Biochemist: How does a small helical binder grip a patch where greasy side chains surround bare glycines and charges line the rim? That is the problem on nucleoside 2-deoxyribosyltransferase.

The target is: MMKFFVSGKVGVEGDVRAAMKALRAAGHEITFDWTTIDHLRPYDENAAASREAAVKESRGVKDADVLIVLSHDRGVGMYVELGIAIGSGVPVRVVTNVESRTMFFHHPLVKKVDSLEEILKEFEK

The starting minibinder is: SDKEVYKFALQLFKQFAKEIKEFLLEELEEKGGESDELLKELKELKEDYKEGENVFKIIIEAA

Backbone model:
């Protein structure tokens, strides 16, 4: 039984929710479901709610056993989450079939995988 | 402490953004400065960087 935080920004939350559903179906836990609060941008107009969300997201990553990044794109959430994971010693799995644009995807804690299915197999209970 | 972890994470975030910007600028130069997609990506990166800094200020202060 493992605890996961699922990161991603693929236009919509659908891919992230599907991954969380698959992980829960496999008997794992999700540390924080950020897709319930992703419409708090711009943060300066929703300061109190945005503060609570930022704290919950950061704790969700820090307390996870594994951070999953579904696609590496330009999303600020992904870079924030990746920085927290590496800084906290949390292993990272990046779902991608393309070469990384940053050297931090070569960090020892970060492993590139082709699919969520590889992650599910790696952490079978 | 959590505050020190988040301060370190902020430094990593800054390095991520710098590397992506340099990569996009290099790709843009290879296209002679003529790529609407790359120019849009650079603009979005600048905006996302400002948001990420604000997120880090929030979580560092809260820690």
């Amino acid at each position: 039984m493992m605890k996961f935080f699922v990161s991603g920004k693929v236009g919509v939350e659908g891919d992230v929710r599907a991954a969380m559903k698959a992980l829960r179906a496999a008997g794992h836990e999700i540390t924080f479901d950020w897709t319930t609060i992703d419409h708090l941008r711009p943060y300066d107009e929703n300061a109190a709610a945005s503060r609570e969300a930022a704290v919950k997201e950061s704790r969700g990553v820090k307390d996870a056993d594994v951070l999953i990044v579904l696609s590496h794109d330009r999303g600020v959430g992904m870079y924030v989450e990746l920085g927290i994971a590496i800084g906290s010693g949390v292993p990272v799995r990046v779902v991608t079939n393309v070469e990384s644009r940053t050297m931090f995807f070569h960090h020892p804690l970060v492993k590139k995988v082709d699919s969520l299915e590889e992650i599910l197999k790696e952490f079978e209970k | 402490s959590d505050k020190e972890v988040y301060k370190f994470a902020l430094q990593l975030f800054k390095q991520f953004a710098k590397e992506i910007k340099e990569f996009l600028l290099e790709e843009l130069e290879e296209k002679g400065g003529e790529s609407d997609e790359l120019l849009k990506e650079l603009k979005e990166l600048k905006e996302d960087y400002k948001e990420g800094e604000n997120v880090f200020k929030i979580i560092i202060e809260a820690a």

Structural biologist: Everything I say about structures and binding is computed, not measured. The binder's first helix lies across target Y79, G83, I84 and G87, while its second reaches target R51, S58 and V80.

Biochemist: Call the best binder so far the parent. What happens in the first round, with binder swaps A9->S + K43->V?

Structural biologist: A9 rests on target G83 and I84, and K43 has no lasting contact. The pair is predicted to stabilize the complex and becomes the parent. S9 keeps both neighbors and hydrogen-bonds to the G83 backbone, while V43 stays off the target. Glycine leaves its backbone accessible to a small hydroxyl, a plausible reason, though neither swap is tested alone.

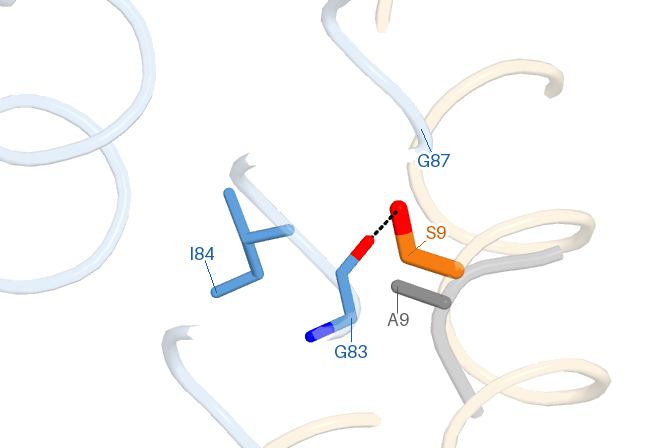
A9->S near target G83, I84 and G87, with the old side chain gray, the new one orange and target residues blue. The close-ups each come from a single predicted structure, whose polar contacts are dashed; only those that persist from model to model count as bonds in the text.

Biochemist: And E44->F + I58->D, on the second helix?

Structural biologist: E44 grazes target V76, and I58 leans on target R51. This is predicted to destabilize the complex greatly, so the parent stays. D58 forms a salt bridge with R51, but F44 finds no partner, and binder Y6 and I59 lose target S58 and A54, respectively. The charge pair may not repay the lost packing.

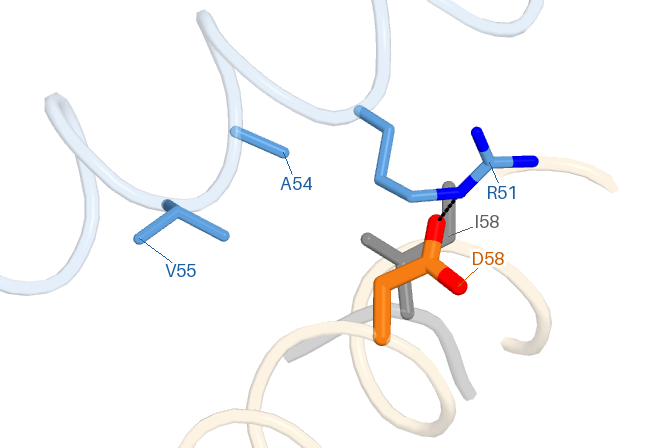
I58->D near target R51, A54 and V55.

Biochemist: What about I20->V alone?

Structural biologist: I20, on the first helix, touches target Y79. Predicted stability hardly moves, and the swap is dropped. V20 keeps Y79 and adds target T102, so the shorter side chain seems adequate.

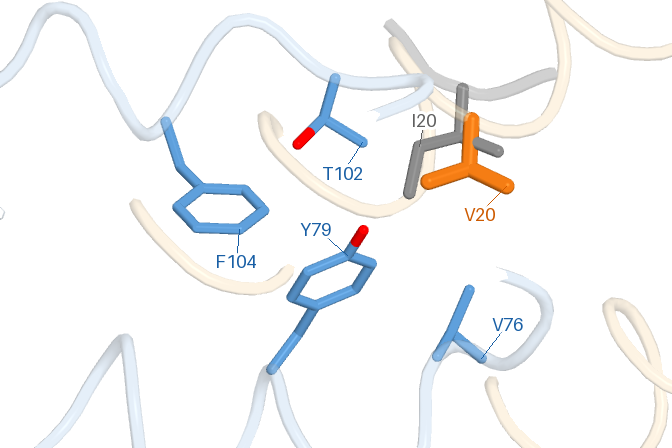
I20->V near target V76, Y79, T102 and F104.

Biochemist: S9->N + E27->D?

Structural biologist: S9 bonds to the target G83 backbone, and E27 pairs with target R101. The variant is predicted to destabilize the complex severely and is discarded. It has no reliable placement from which to read contacts. Asparagine may be too bulky against G83, but shortening the acid could also matter.

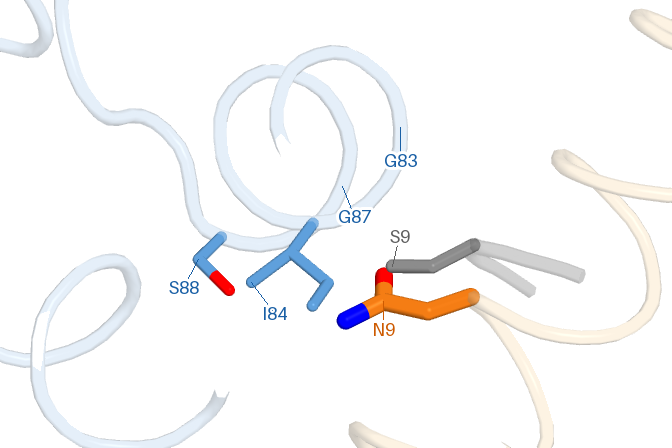
S9->N near target G83, I84, G87 and S88.

Biochemist: How about F13->L + E41->D?

Structural biologist: F13 lies against target Y79 and V80, and E41 forms a salt bridge with target R74. Strong destabilization is again predicted, and the parent stands. The binding arrangement is uncertain, so I can only suspect the lost aromatic surface, the acid's shorter reach, or both.

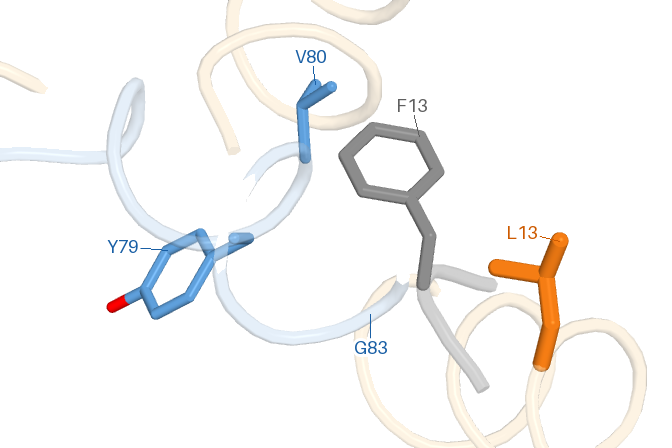
F13->L, overlaid on the parent's pose, near target Y79, V80 and G83.

Biochemist: What does L12->I + I20->V do?

Structural biologist: L12 touches target I86, and I20 target Y79. The complex is predicted to be about as stable as before, so neither is kept. I12 adds target G83 and V20 holds Y79, apparently too small a difference to matter.

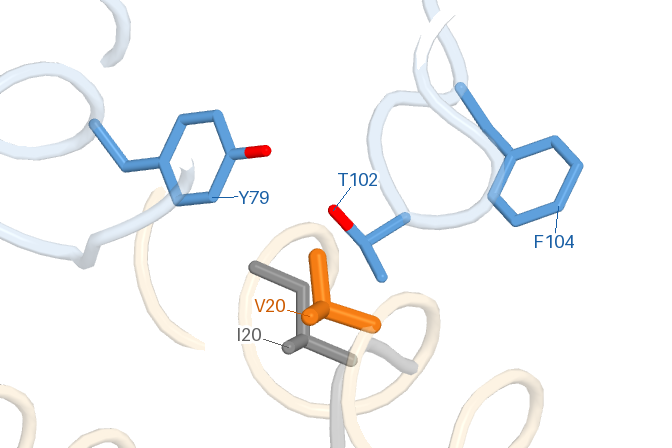
I20->V near target Y79, T102 and F104.

Biochemist: And L12->I + F16->I?

Structural biologist: Both old residues touch target I86, and F16 also meets target Y79 and L82. Together the swaps are predicted to stabilize the complex, giving a new parent. I12 adds target G83 and F104, while I16 trades I86 for target T102 and F104. Binder Q15 now reaches F104 too, and binder E19 hydrogen-bonds to T102. Removing the ring may let the helix settle closer, though F16->I is never tested separately.

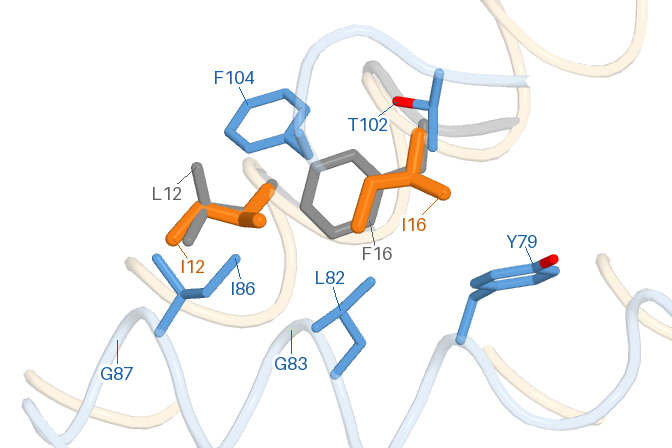
L12->I + F16->I near target Y79, L82, G83, I86, T102 and F104.

Biochemist: What of E19->D + E30->D?

Structural biologist: E19 hydrogen-bonds to target T102 and the M103 backbone, whereas E30 has no regular partner on the target. The prediction is essentially unchanged, as is the parent. D19 loses its packing against M103 but preserves both bonds, which may be why either acid serves.

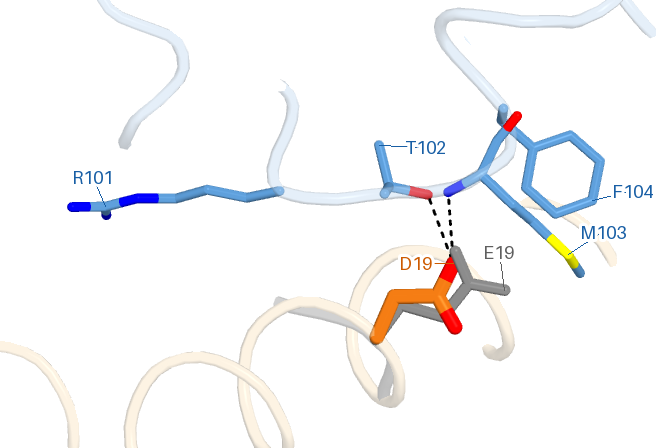
E19->D near target R101, T102, M103 and F104.

Biochemist: Next, V5->T + A17->M?

Structural biologist: V5 sits against target S88, and A17 makes no sustained contact. This round is predicted to stabilize the complex, and both swaps carry forward. T5 touches target K62 as well as S88, and M17 reaches target Y79. Threonine plausibly suits the polar rim, and flexible methionine can mold to a ring, but I cannot divide the credit.

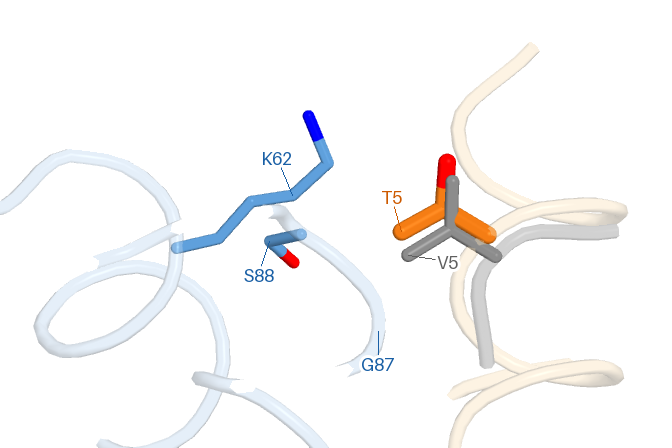
V5->T near target K62, G87 and S88.

Biochemist: Y6->I + I58->R?

Structural biologist: Y6 spans target S58, K62 and I84, and I58 meets target R51. A large destabilization is predicted, and the pair is set aside. I6 loses hold of the target, and binder D2 and T5 no longer lie against K62. R58 still touches R51, putting like charges together. Either the missing ring or repulsion could be responsible.

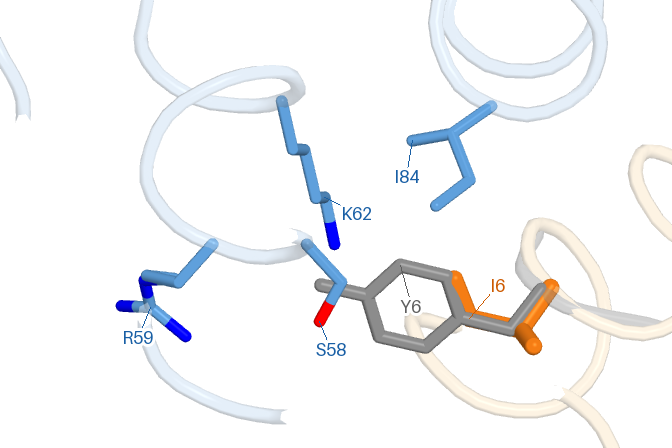
Y6->I near target S58, R59, K62 and I84.

Biochemist: How does T5->P + E19->P fare?

Structural biologist: T5 contacts target K62 and S88, and E19 holds target T102 through F104. These swaps are predicted to destabilize the complex sharply and are not kept. The binder shifts: P5 sits on target G87 and S88, P19 disengages, and binder S9 loses its bond to target G83. Proline lacks the amide hydrogen that helices rely on, so the first helix probably distorts.

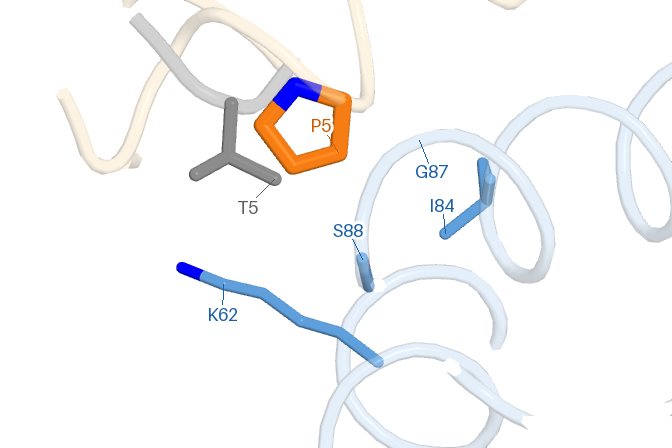
T5->P near target K62, I84, G87 and S88.

Biochemist: And I20->V on the current parent?

Structural biologist: Here I20 touches target Y79 and R101. The swap is predicted to stabilize the complex and joins the parent. V20 has the same partners, so contacts don't explain the gain. Since it was neutral earlier, its value may depend on the binder's newer residues, such as nearby I16 and M17.

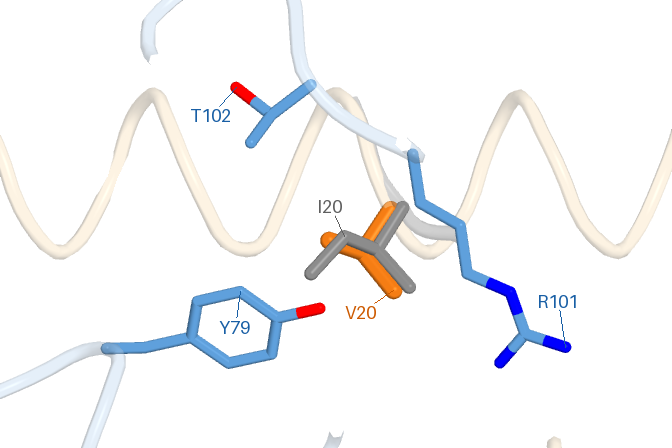
I20->V near target Y79, R101 and T102.

Biochemist: What about T5->S + F23->M?

Structural biologist: T5 rests on target K62 and S88, and F23 on target E99 and R101. The pair is predicted to destabilize the complex, so the parent holds. S5 hydrogen-bonds to K62 and S88, while M23 retains only R101. Exposed hydrogen bonds compete with water and may not make up for lost packing.

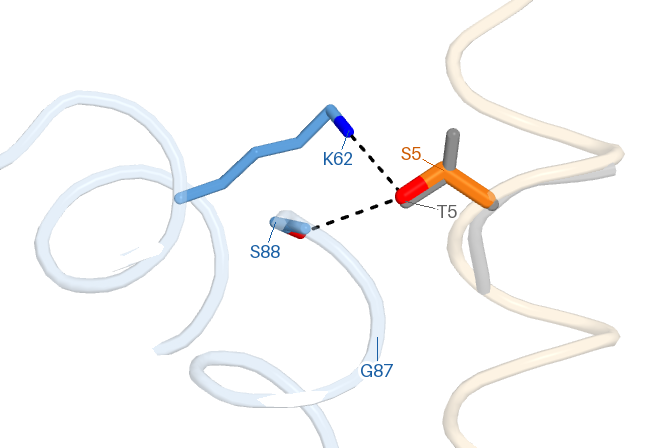
T5->S near target K62, G87 and S88.

Biochemist: D48->R + E61->G?

Structural biologist: On the second helix, D48 touches target V76 and E61 brushes target R51. Destabilization is predicted, and both are dropped. R48 keeps V76 and G61 has no steady partner, so contacts say little. Glycine may loosen the helix, or added positive charge may suit the target's arginines poorly.

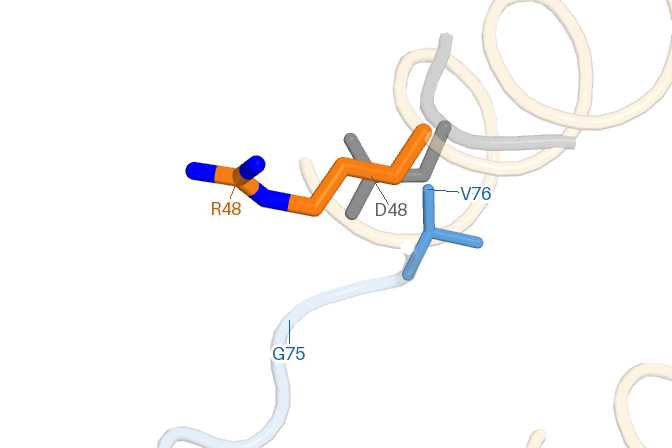
D48->R near target G75 and V76.

Biochemist: What does I58->T do by itself?

Structural biologist: I58 lies along target R51. Modelled stability stays level, and the parent is retained. T58 keeps that contact, and binder I59 gains target A54, suggesting that a smaller branched residue suffices.

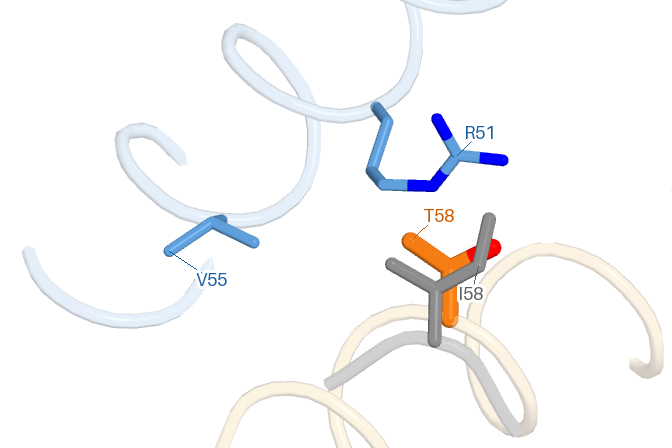
I58->T near target R51 and V55.

Biochemist: And F8->K?

Structural biologist: F8 covers target G87. The swap is predicted to be neutral and is not adopted. K8 covers G87 too, perhaps with its aliphatic stem, so the ring seems dispensable.

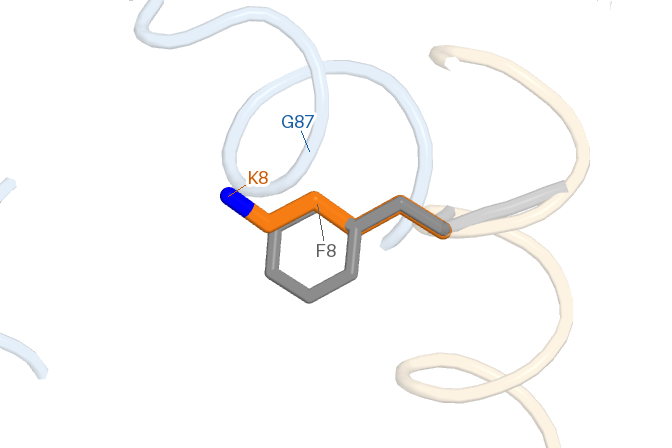
F8->K near target G87.

Biochemist: How about I16->M + E61->D?

Structural biologist: I16 nestles among target Y79, L82, T102 and F104, and E61 skims target R51. No appreciable change in stability is predicted, so the parent remains. M16 keeps the same neighbors, and D61 is out of contact. The pocket seems to accept either aliphatic shape.

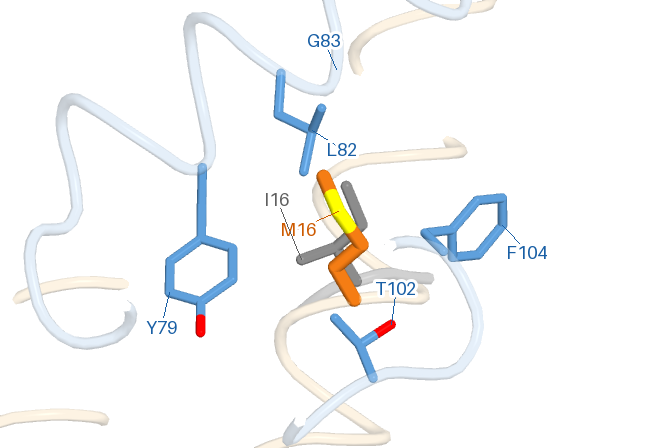
I16->M near target Y79, L82, G83, T102 and F104.

Biochemist: Which design comes out best overall?

Structural biologist: The one carrying V5->T + A9->S + L12->I + F16->I + A17->M + I20->V + K43->V. It is predicted to form a far more stable complex than the starting binder, with a confidently modelled interface.

Its sequence is: SDKETYKFSLQIFKQIMKEVKEFLLEELEEKGGESDELLKELVELKEDYKEGENVFKIIIEAA

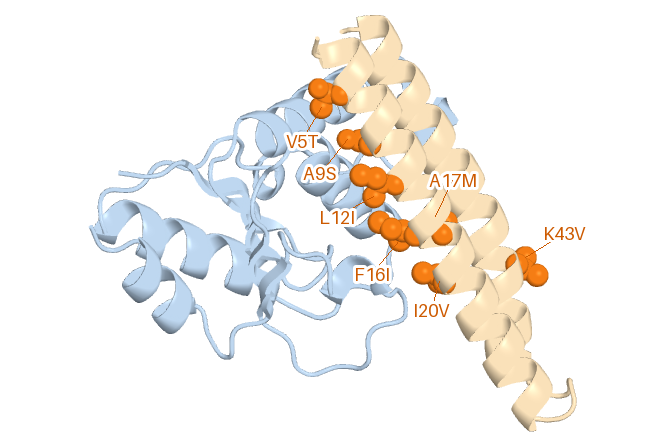
The final complex, with the target pale blue, the binder pale orange and side chains that differ from the start as orange spheres.

Biochemist: So what does this target want from a binder?

Structural biologist: The predictions favor a first helix with small serine at 9 against the target G83 backbone, and aliphatic residues at 12, 16, 17 and 20 around target Y79, L82, I86 and F104. At the edges, they favor threonine at 5 near target K62 and either acid at 19, bonding to target T102 and M103. They also support keeping the binder's rings at 6, 13 and 23, although those, like most positions, change only in paired swaps.

On the second helix, binder F56 and I59 cover target V80, I84 and S58 but are never varied. Binder position 58 tolerates threonine, as 8 tolerates lysine. With the same caution about pairs, the predictions argue against a larger residue at 9, a charge at 58, arginine at 48, and proline or glycine within the helices.